The target is a helix-turn-helix domain-containing protein from Paenibacillaceae.

Target sequence: MGGNMTGEIREGETVGSEKFALLIKHYRRLRNYSLKDLENASGGSVSAGYIHRLESGERNSPSINKILALAKALRIPSAVLVATLLDELDEEERSFSLSEVLIQNSYFLGSGMLSSDAKQSLIRIVEFIDHAEWSLTSKIKEMCQLSEIIDDFKQAVS

Starting minibinder sequence: MTRREKLEYRYRKIFSSYRAFERVLREYSREHPDGDEDAKAIIELTKEIIKRLAEALKEVQEALNQ

All structures and binding changes here are computed predictions, unconfirmed by measurement.

## Candidate 1

The binder receives arginine in place of Lys6 and asparagine in place of Glu59, neither of which steadily touches the target. The pair is predicted to strengthen binding, and the candidate becomes the running best. Arg6 grazes target Glu93, while Asn59 makes no lasting contact. The gain may be indirect, since binder Lys13 now rests against target Leu89, and binder Glu48 against target Ser78.

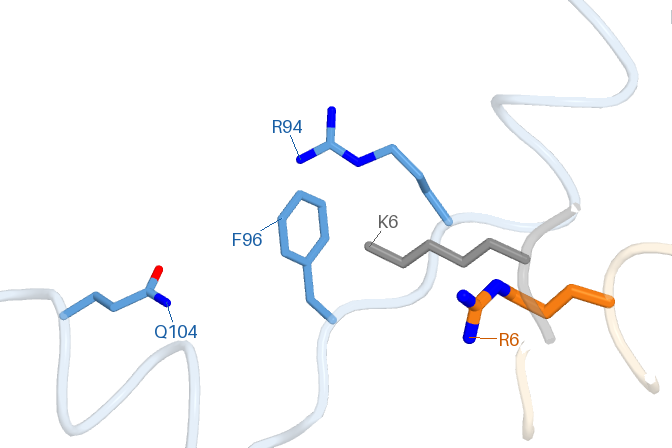
Arginine (orange) in place of binder Lys6 (gray), with target Arg94, Phe96 and Gln104 (blue). Throughout, dashed lines are the polar contacts of just the one model drawn; a bond that most other predictions lack is treated as absent in the text.

## Candidate 2

Asparagine stands in place of Arg10, which forms a salt bridge with target Asp90, and aspartate in place of Ala41, which touches target Lys72. The predicted verdict is strongly destabilizing for binding, so neither is kept. The binder shifts, Asp41 still meets Lys72, and Asn10 scarcely reaches Asp90. Asparagine may be too short here.

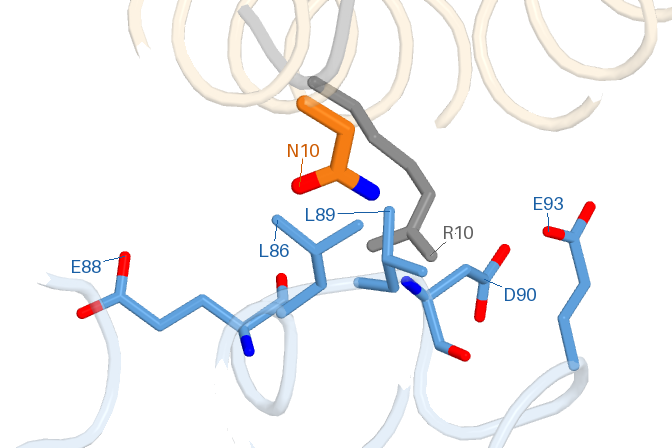
Asparagine in place of binder Arg10, with target Leu89, Asp90 and Glu93.

## Candidate 3

This candidate has tyrosine in place of Arg10, methionine in place of Lys13 and histidine in place of Arg23. On the target, Arg10 pairs with Asp90, Lys13 pairs with Glu13 and touches Leu89, and Arg23 grazes Glu11. Of the two designs, the running best is predicted to bind far better. Tyr10 and Met13 retain contact, but both salt bridges disappear. Removing three positive charges probably suits this acidic surface poorly.

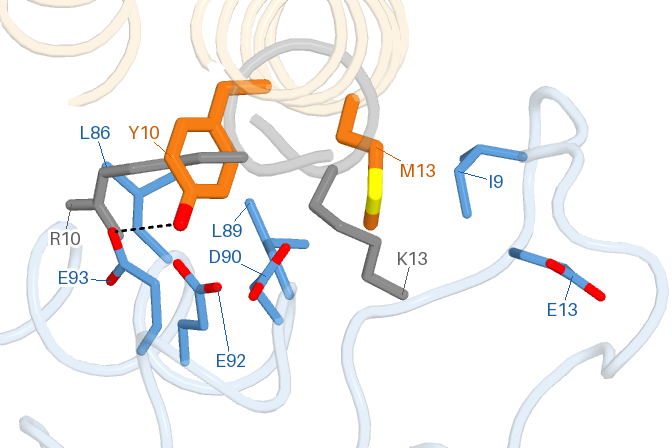
Tyrosine and methionine in place of binder Arg10 and Lys13, with target Glu13, Leu89 and Asp90.

## Candidate 4

Glutamine appears in place of Phe21, tyrosine in place of Ala41 and glutamate in place of Arg52. Phe21 covers target Ile64, Leu68 and Leu85, and Ala41 meets target Lys72. Arg52 hydrogen-bonds to target Ser78 and lies along its neighbors Ala79 and Val82. Binding is expected to weaken greatly, and the set is dropped. No reliable bound arrangement emerges, possibly because polar groups now face greasy surfaces.

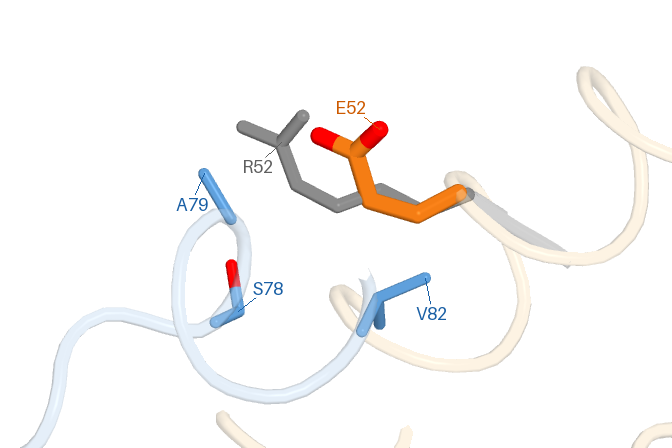
Glutamate in place of binder Arg52, overlaid on the earlier pose, with target Ser78, Ala79 and Val82.

## Candidate 5

Alanine goes in place of both Arg19, which has no steady partner, and Leu45, which touches target Leu68, Ala71, Lys72 and Ser78. The computed verdict is roughly neutral, and the running best stays. The binder shifts, bringing Ala45 against target Ser78 and Leu81. Binder Phe21 trades target Leu68 for Val15 and Leu89, so new contacts may offset lost ones.

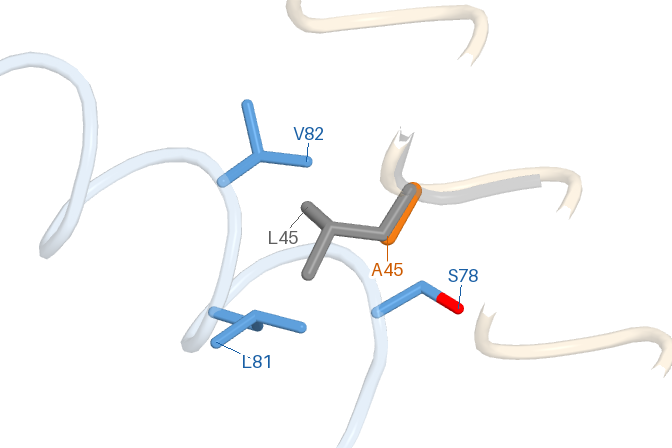
Alanine in place of binder Leu45, with the old binder overlaid on the new pose beside target Ser78, Leu81 and Val82.

## Candidate 6

The replacements are threonine in place of Val24, aspartate in place of Tyr28 and histidine in place of Arg52. Val24 touches target Ile64, Tyr28 lacks a steady partner, and Arg52 engages target Ser78, Ala79 and Val82. The better predicted binder is the running best. Thr24 and His52 preserve those contacts and Asp28 brushes target Asn65 and Leu68, leaving the decline unexplained.

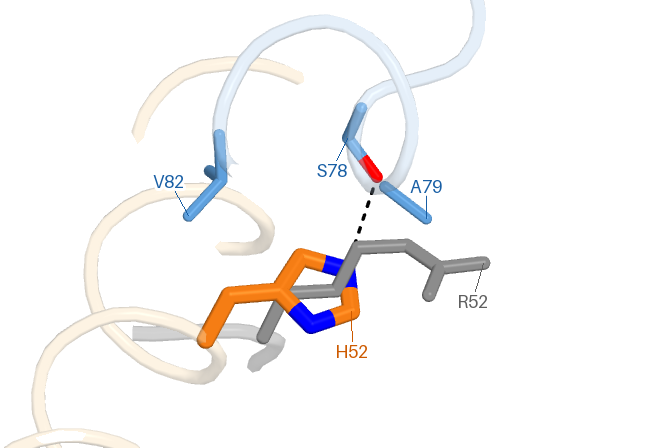
Histidine in place of binder Arg52, with target Ser78, Ala79 and Val82.

## Candidate 7

Phenylalanine sits in place of Arg10, the partner of target Asp90, and lysine in place of Val24, which meets target Ile64. The pair is predicted to weaken binding greatly and is discarded. The binder cannot be placed with confidence. A charge beside nonpolar Ile64 is one plausible cause.

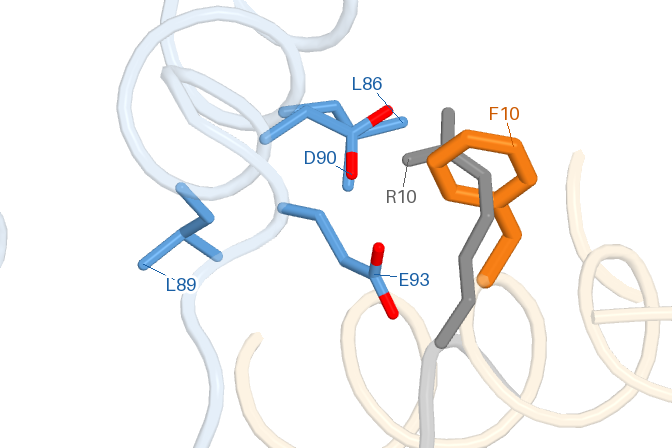
Phenylalanine in place of binder Arg10, with target Leu86, Leu89 and Asp90.

## Candidate 8

Tyrosine goes in place of both Arg10 and Arg19, and tryptophan in place of Thr46. Arg10 pairs with target Asp90, Arg19 has no lasting contact, and Thr46 touches target Leu68. The modelled verdict is severely destabilizing for binding, and none is retained. The bound geometry is uncertain, though tryptophan may crowd Leu68.

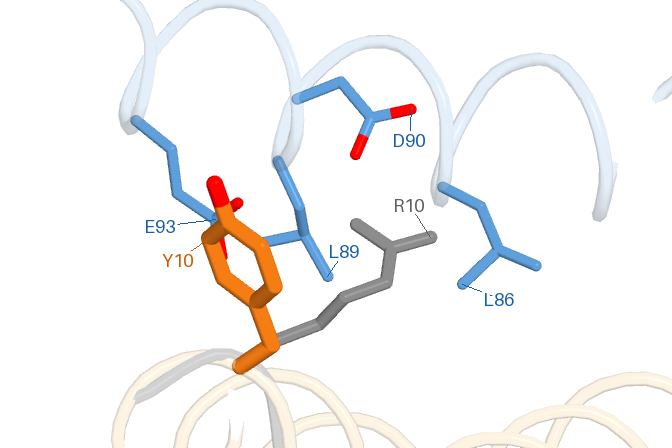
Tyrosine in place of binder Arg10, overlaid on the earlier pose, with target Leu89 and Asp90.

## Candidate 9

Tyrosine stands in place of Ser16, which grazes target Glu13, and leucine in place of Ile49, which meets target Leu81 and Val82. Of the two, the running best is expected to bind much better. Both new residues keep the same partners, although the binder shifts. The contacts do not explain so large a loss.

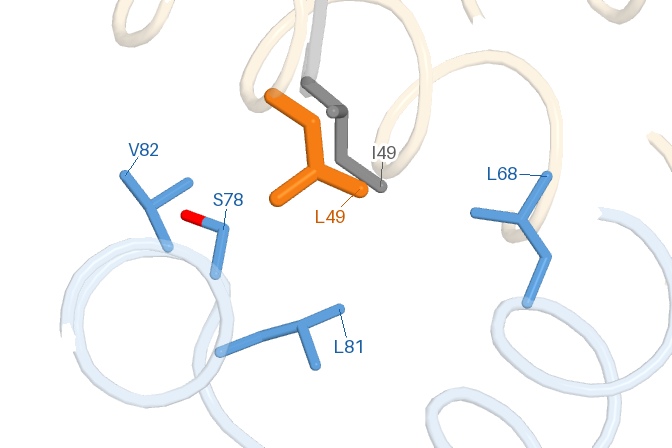
Leucine in place of binder Ile49, with target Leu81 and Val82.

## Candidate 10

The binder takes tyrosine in place of Leu45, which touches target Leu68, Ala71, Lys72 and Ser78, and tryptophan in place of Ala56, which brushes target Leu86. Predicted binding weakens, and both are dropped. Tyr45 adds target Leu81 and a backbone hydrogen bond to Ile76, while Trp56 meets target Leu86 and Ser106. However, the binder shifts, and its Asp38, Ala41 and Ile42 lose packing around target Leu68 and Lys72. The added bulk may lever that stretch away.

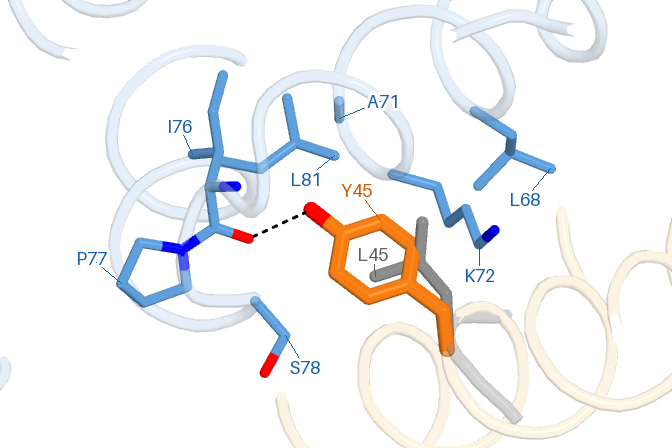
Tyrosine in place of binder Leu45, with the old binder overlaid on the new pose beside target Leu68, Lys72 and Ile76.

## Candidate 11

Valine appears in place of Asp38, which forms a salt bridge with target Lys72, and isoleucine in place of Leu53, which skims target Val82 and Leu86. The predicted verdict is strongly destabilizing for binding, so the running best stands. No dependable pose results. Losing the charge pair may contribute, as may putting two β-branched residues into a helix.

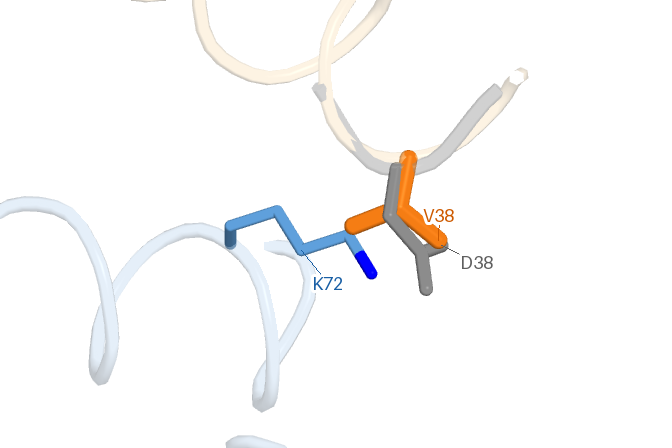
Valine in place of binder Asp38, overlaid on the earlier pose, with target Lys72.

## Candidate 12

Tyrosine goes in place of Ser17 and threonine in place of Val60, neither of which steadily contacts the target. The better predicted binder is the candidate, which becomes the running best. Tyr17 settles against target Val15 and Leu89, while Thr60 remains unengaged. The ring probably covers hydrophobic surface that serine cannot reach, although neither replacement is tried alone.

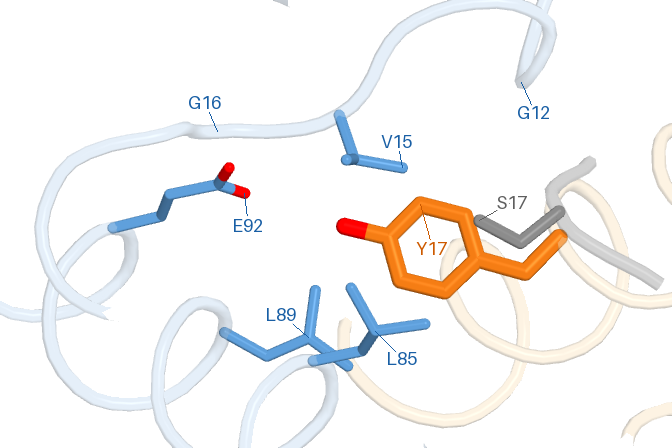
Tyrosine in place of binder Ser17, with target Val15, Leu85 and Leu89.

## Candidate 13

Alanine sits in place of Leu45, and phenylalanine in place of both Arg52 and Leu53. On the target, Leu45 spans Leu68, Ala71, Lys72 and Ser78, Arg52 hydrogen-bonds to Ser78, and Leu53 skims Val82 and Leu86. The set is expected to weaken binding greatly and is dropped. Both rings find contacts, but the hydrogen bond vanishes and Ala45 only grazes Ser78. The binder shifts and its Tyr17 leaves target Val15, suggesting a disturbance across both helices.

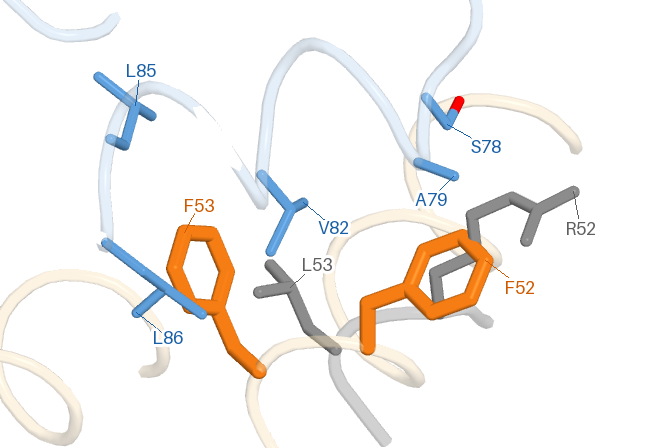
Phenylalanine in place of binder Arg52 and Leu53, with target Ser78, Val82 and Leu86.

## Candidate 14

Tyrosine stands in place of Arg10, the partner of target Asp90, and aspartate in place of the unengaged Tyr28. The computed verdict is destabilizing for binding, and neither is kept. Tyr10 touches and hydrogen-bonds to Asp90, while Asp28 finds no steady partner. The cause is unclear, though Asp28 also accompanies the decline in candidate 6.

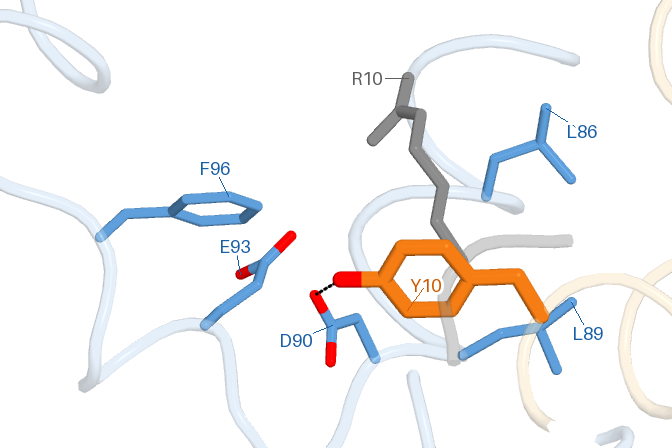
Tyrosine in place of binder Arg10, with target Leu89, Asp90 and Phe96.

## Candidate 15

Tyrosine goes in place of both Ala20, which touches target Gly12, and Arg52, which hydrogen-bonds to target Ser78. Of the two designs, the running best is predicted to bind far better. Tyr52 loses Ser78. Tyr20 reaches target Glu11, Gly12 and Ile64, while binder Val24 leaves Ile64 and binder Thr46 leaves target Leu68. The rings may displace useful packing.

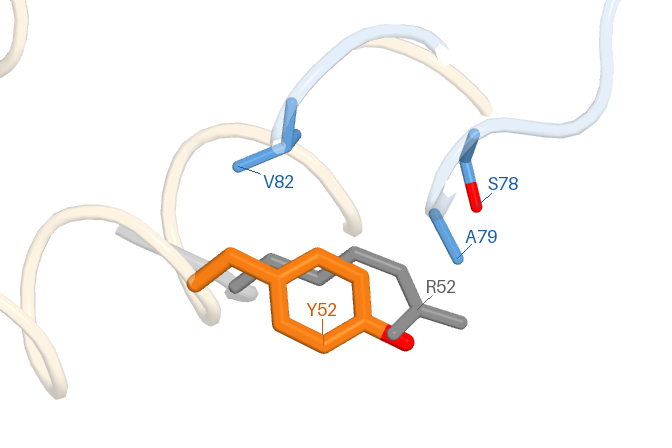
Tyrosine in place of binder Arg52, with target Ser78, Ala79 and Val82.

## Candidate 16

The binder takes threonine in place of Leu45 and phenylalanine in place of Arg52, both of which contact target Ser78 and nearby nonpolar residues. Predicted binding weakens sharply, and the pair is discarded. Thr45 merely brushes Ser78, Phe52 packs without a hydrogen bond, and binder Ile42 loses target Leu68. These losses probably loosen the binder's second helix from the target.

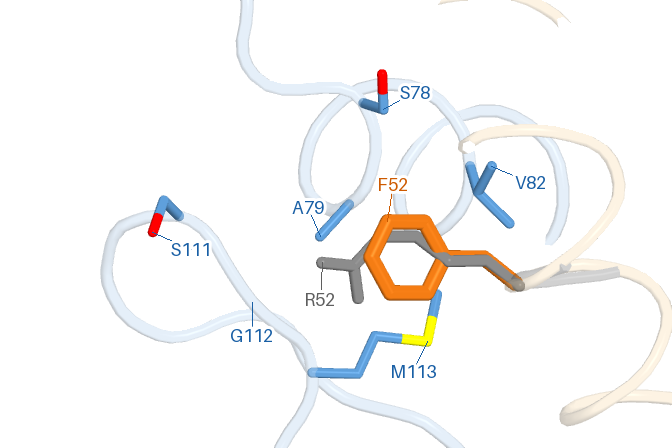
Phenylalanine in place of binder Arg52, with the old binder overlaid on the new pose beside target Ser78, Ala79 and Val82.

## Candidate 17

Arginine appears in place of Tyr9, tyrosine in place of Arg10 and valine in place of Ile49. On the target, Tyr9 hydrogen-bonds to Glu92 and touches Glu93, Arg10 pairs with Asp90, and Ile49 meets Leu81 and Val82. The predicted verdict is stabilizing for binding, and all three join the running best. Tyr10 lies against target Leu89 and Asp90, Arg9 grazes target Glu91, and Val49 keeps Val82. Arg9 may preserve positive charge near this acidic stretch, a compensation missing from the earlier Tyr10 candidates, but no replacement can be credited alone.

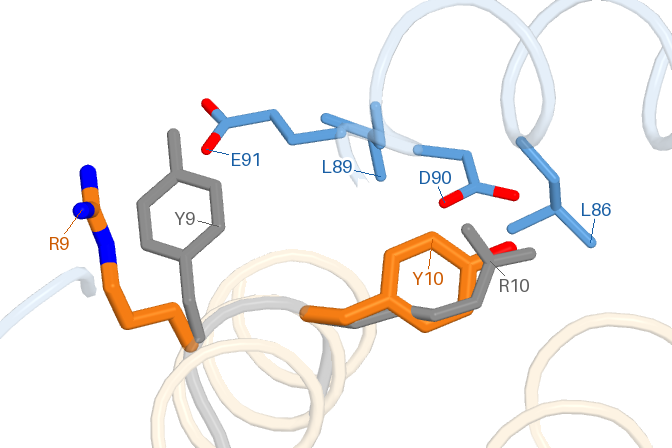
Arginine and tyrosine in place of binder Tyr9 and Arg10, with the old binder overlaid on the new pose beside target Leu89, Asp90 and Glu91.

## What the target favors

Candidate 17 is the overall best and is predicted to bind far better than the starting design. It carries Arg6, Arg9, Tyr10, Tyr17, Val49, Asn59 and Thr60.

Final sequence: MTRRERLERYYRKIFSYYRAFERVLREYSREHPDGDEDAKAIIELTKEVIKRLAEALKNTQEALNQ

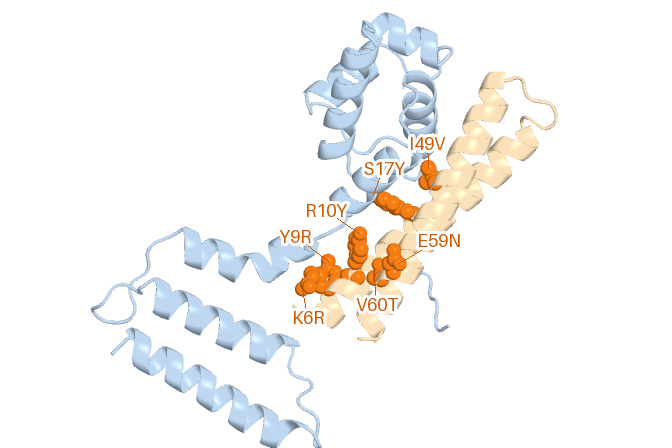
The final complex, with the target pale blue, the binder pale orange and side chains that differ from the start as orange spheres.

On the binder's first helix, the predictions favor a hydrophobic face. Tyr10, Ile14, Tyr17, Phe21 and Val24 cover target Val15, Ile64, Leu68, Leu85, Leu86 and Leu89. Positive charge borders this face, with binder Lys13 and Arg23 pairing with target Glu91 and Glu13.

On the second helix, they favor an acid at position 38 for target Lys72, modest aliphatic side chains at 45 and 49, and arginine at 52, which both packs and hydrogen-bonds at target Ser78. Every candidate replacing Arg52 fares worse, though always alongside other replacements.

The predictions argue against stripping positive charge from the first helix, putting polar residues at 21 or 24 or aspartate at 28, and adding large rings at 20, 45 or 46. Because the replacements come in groups, each warning is an inference, and position 10 shows that the same side chain can appear in both better and worse designs.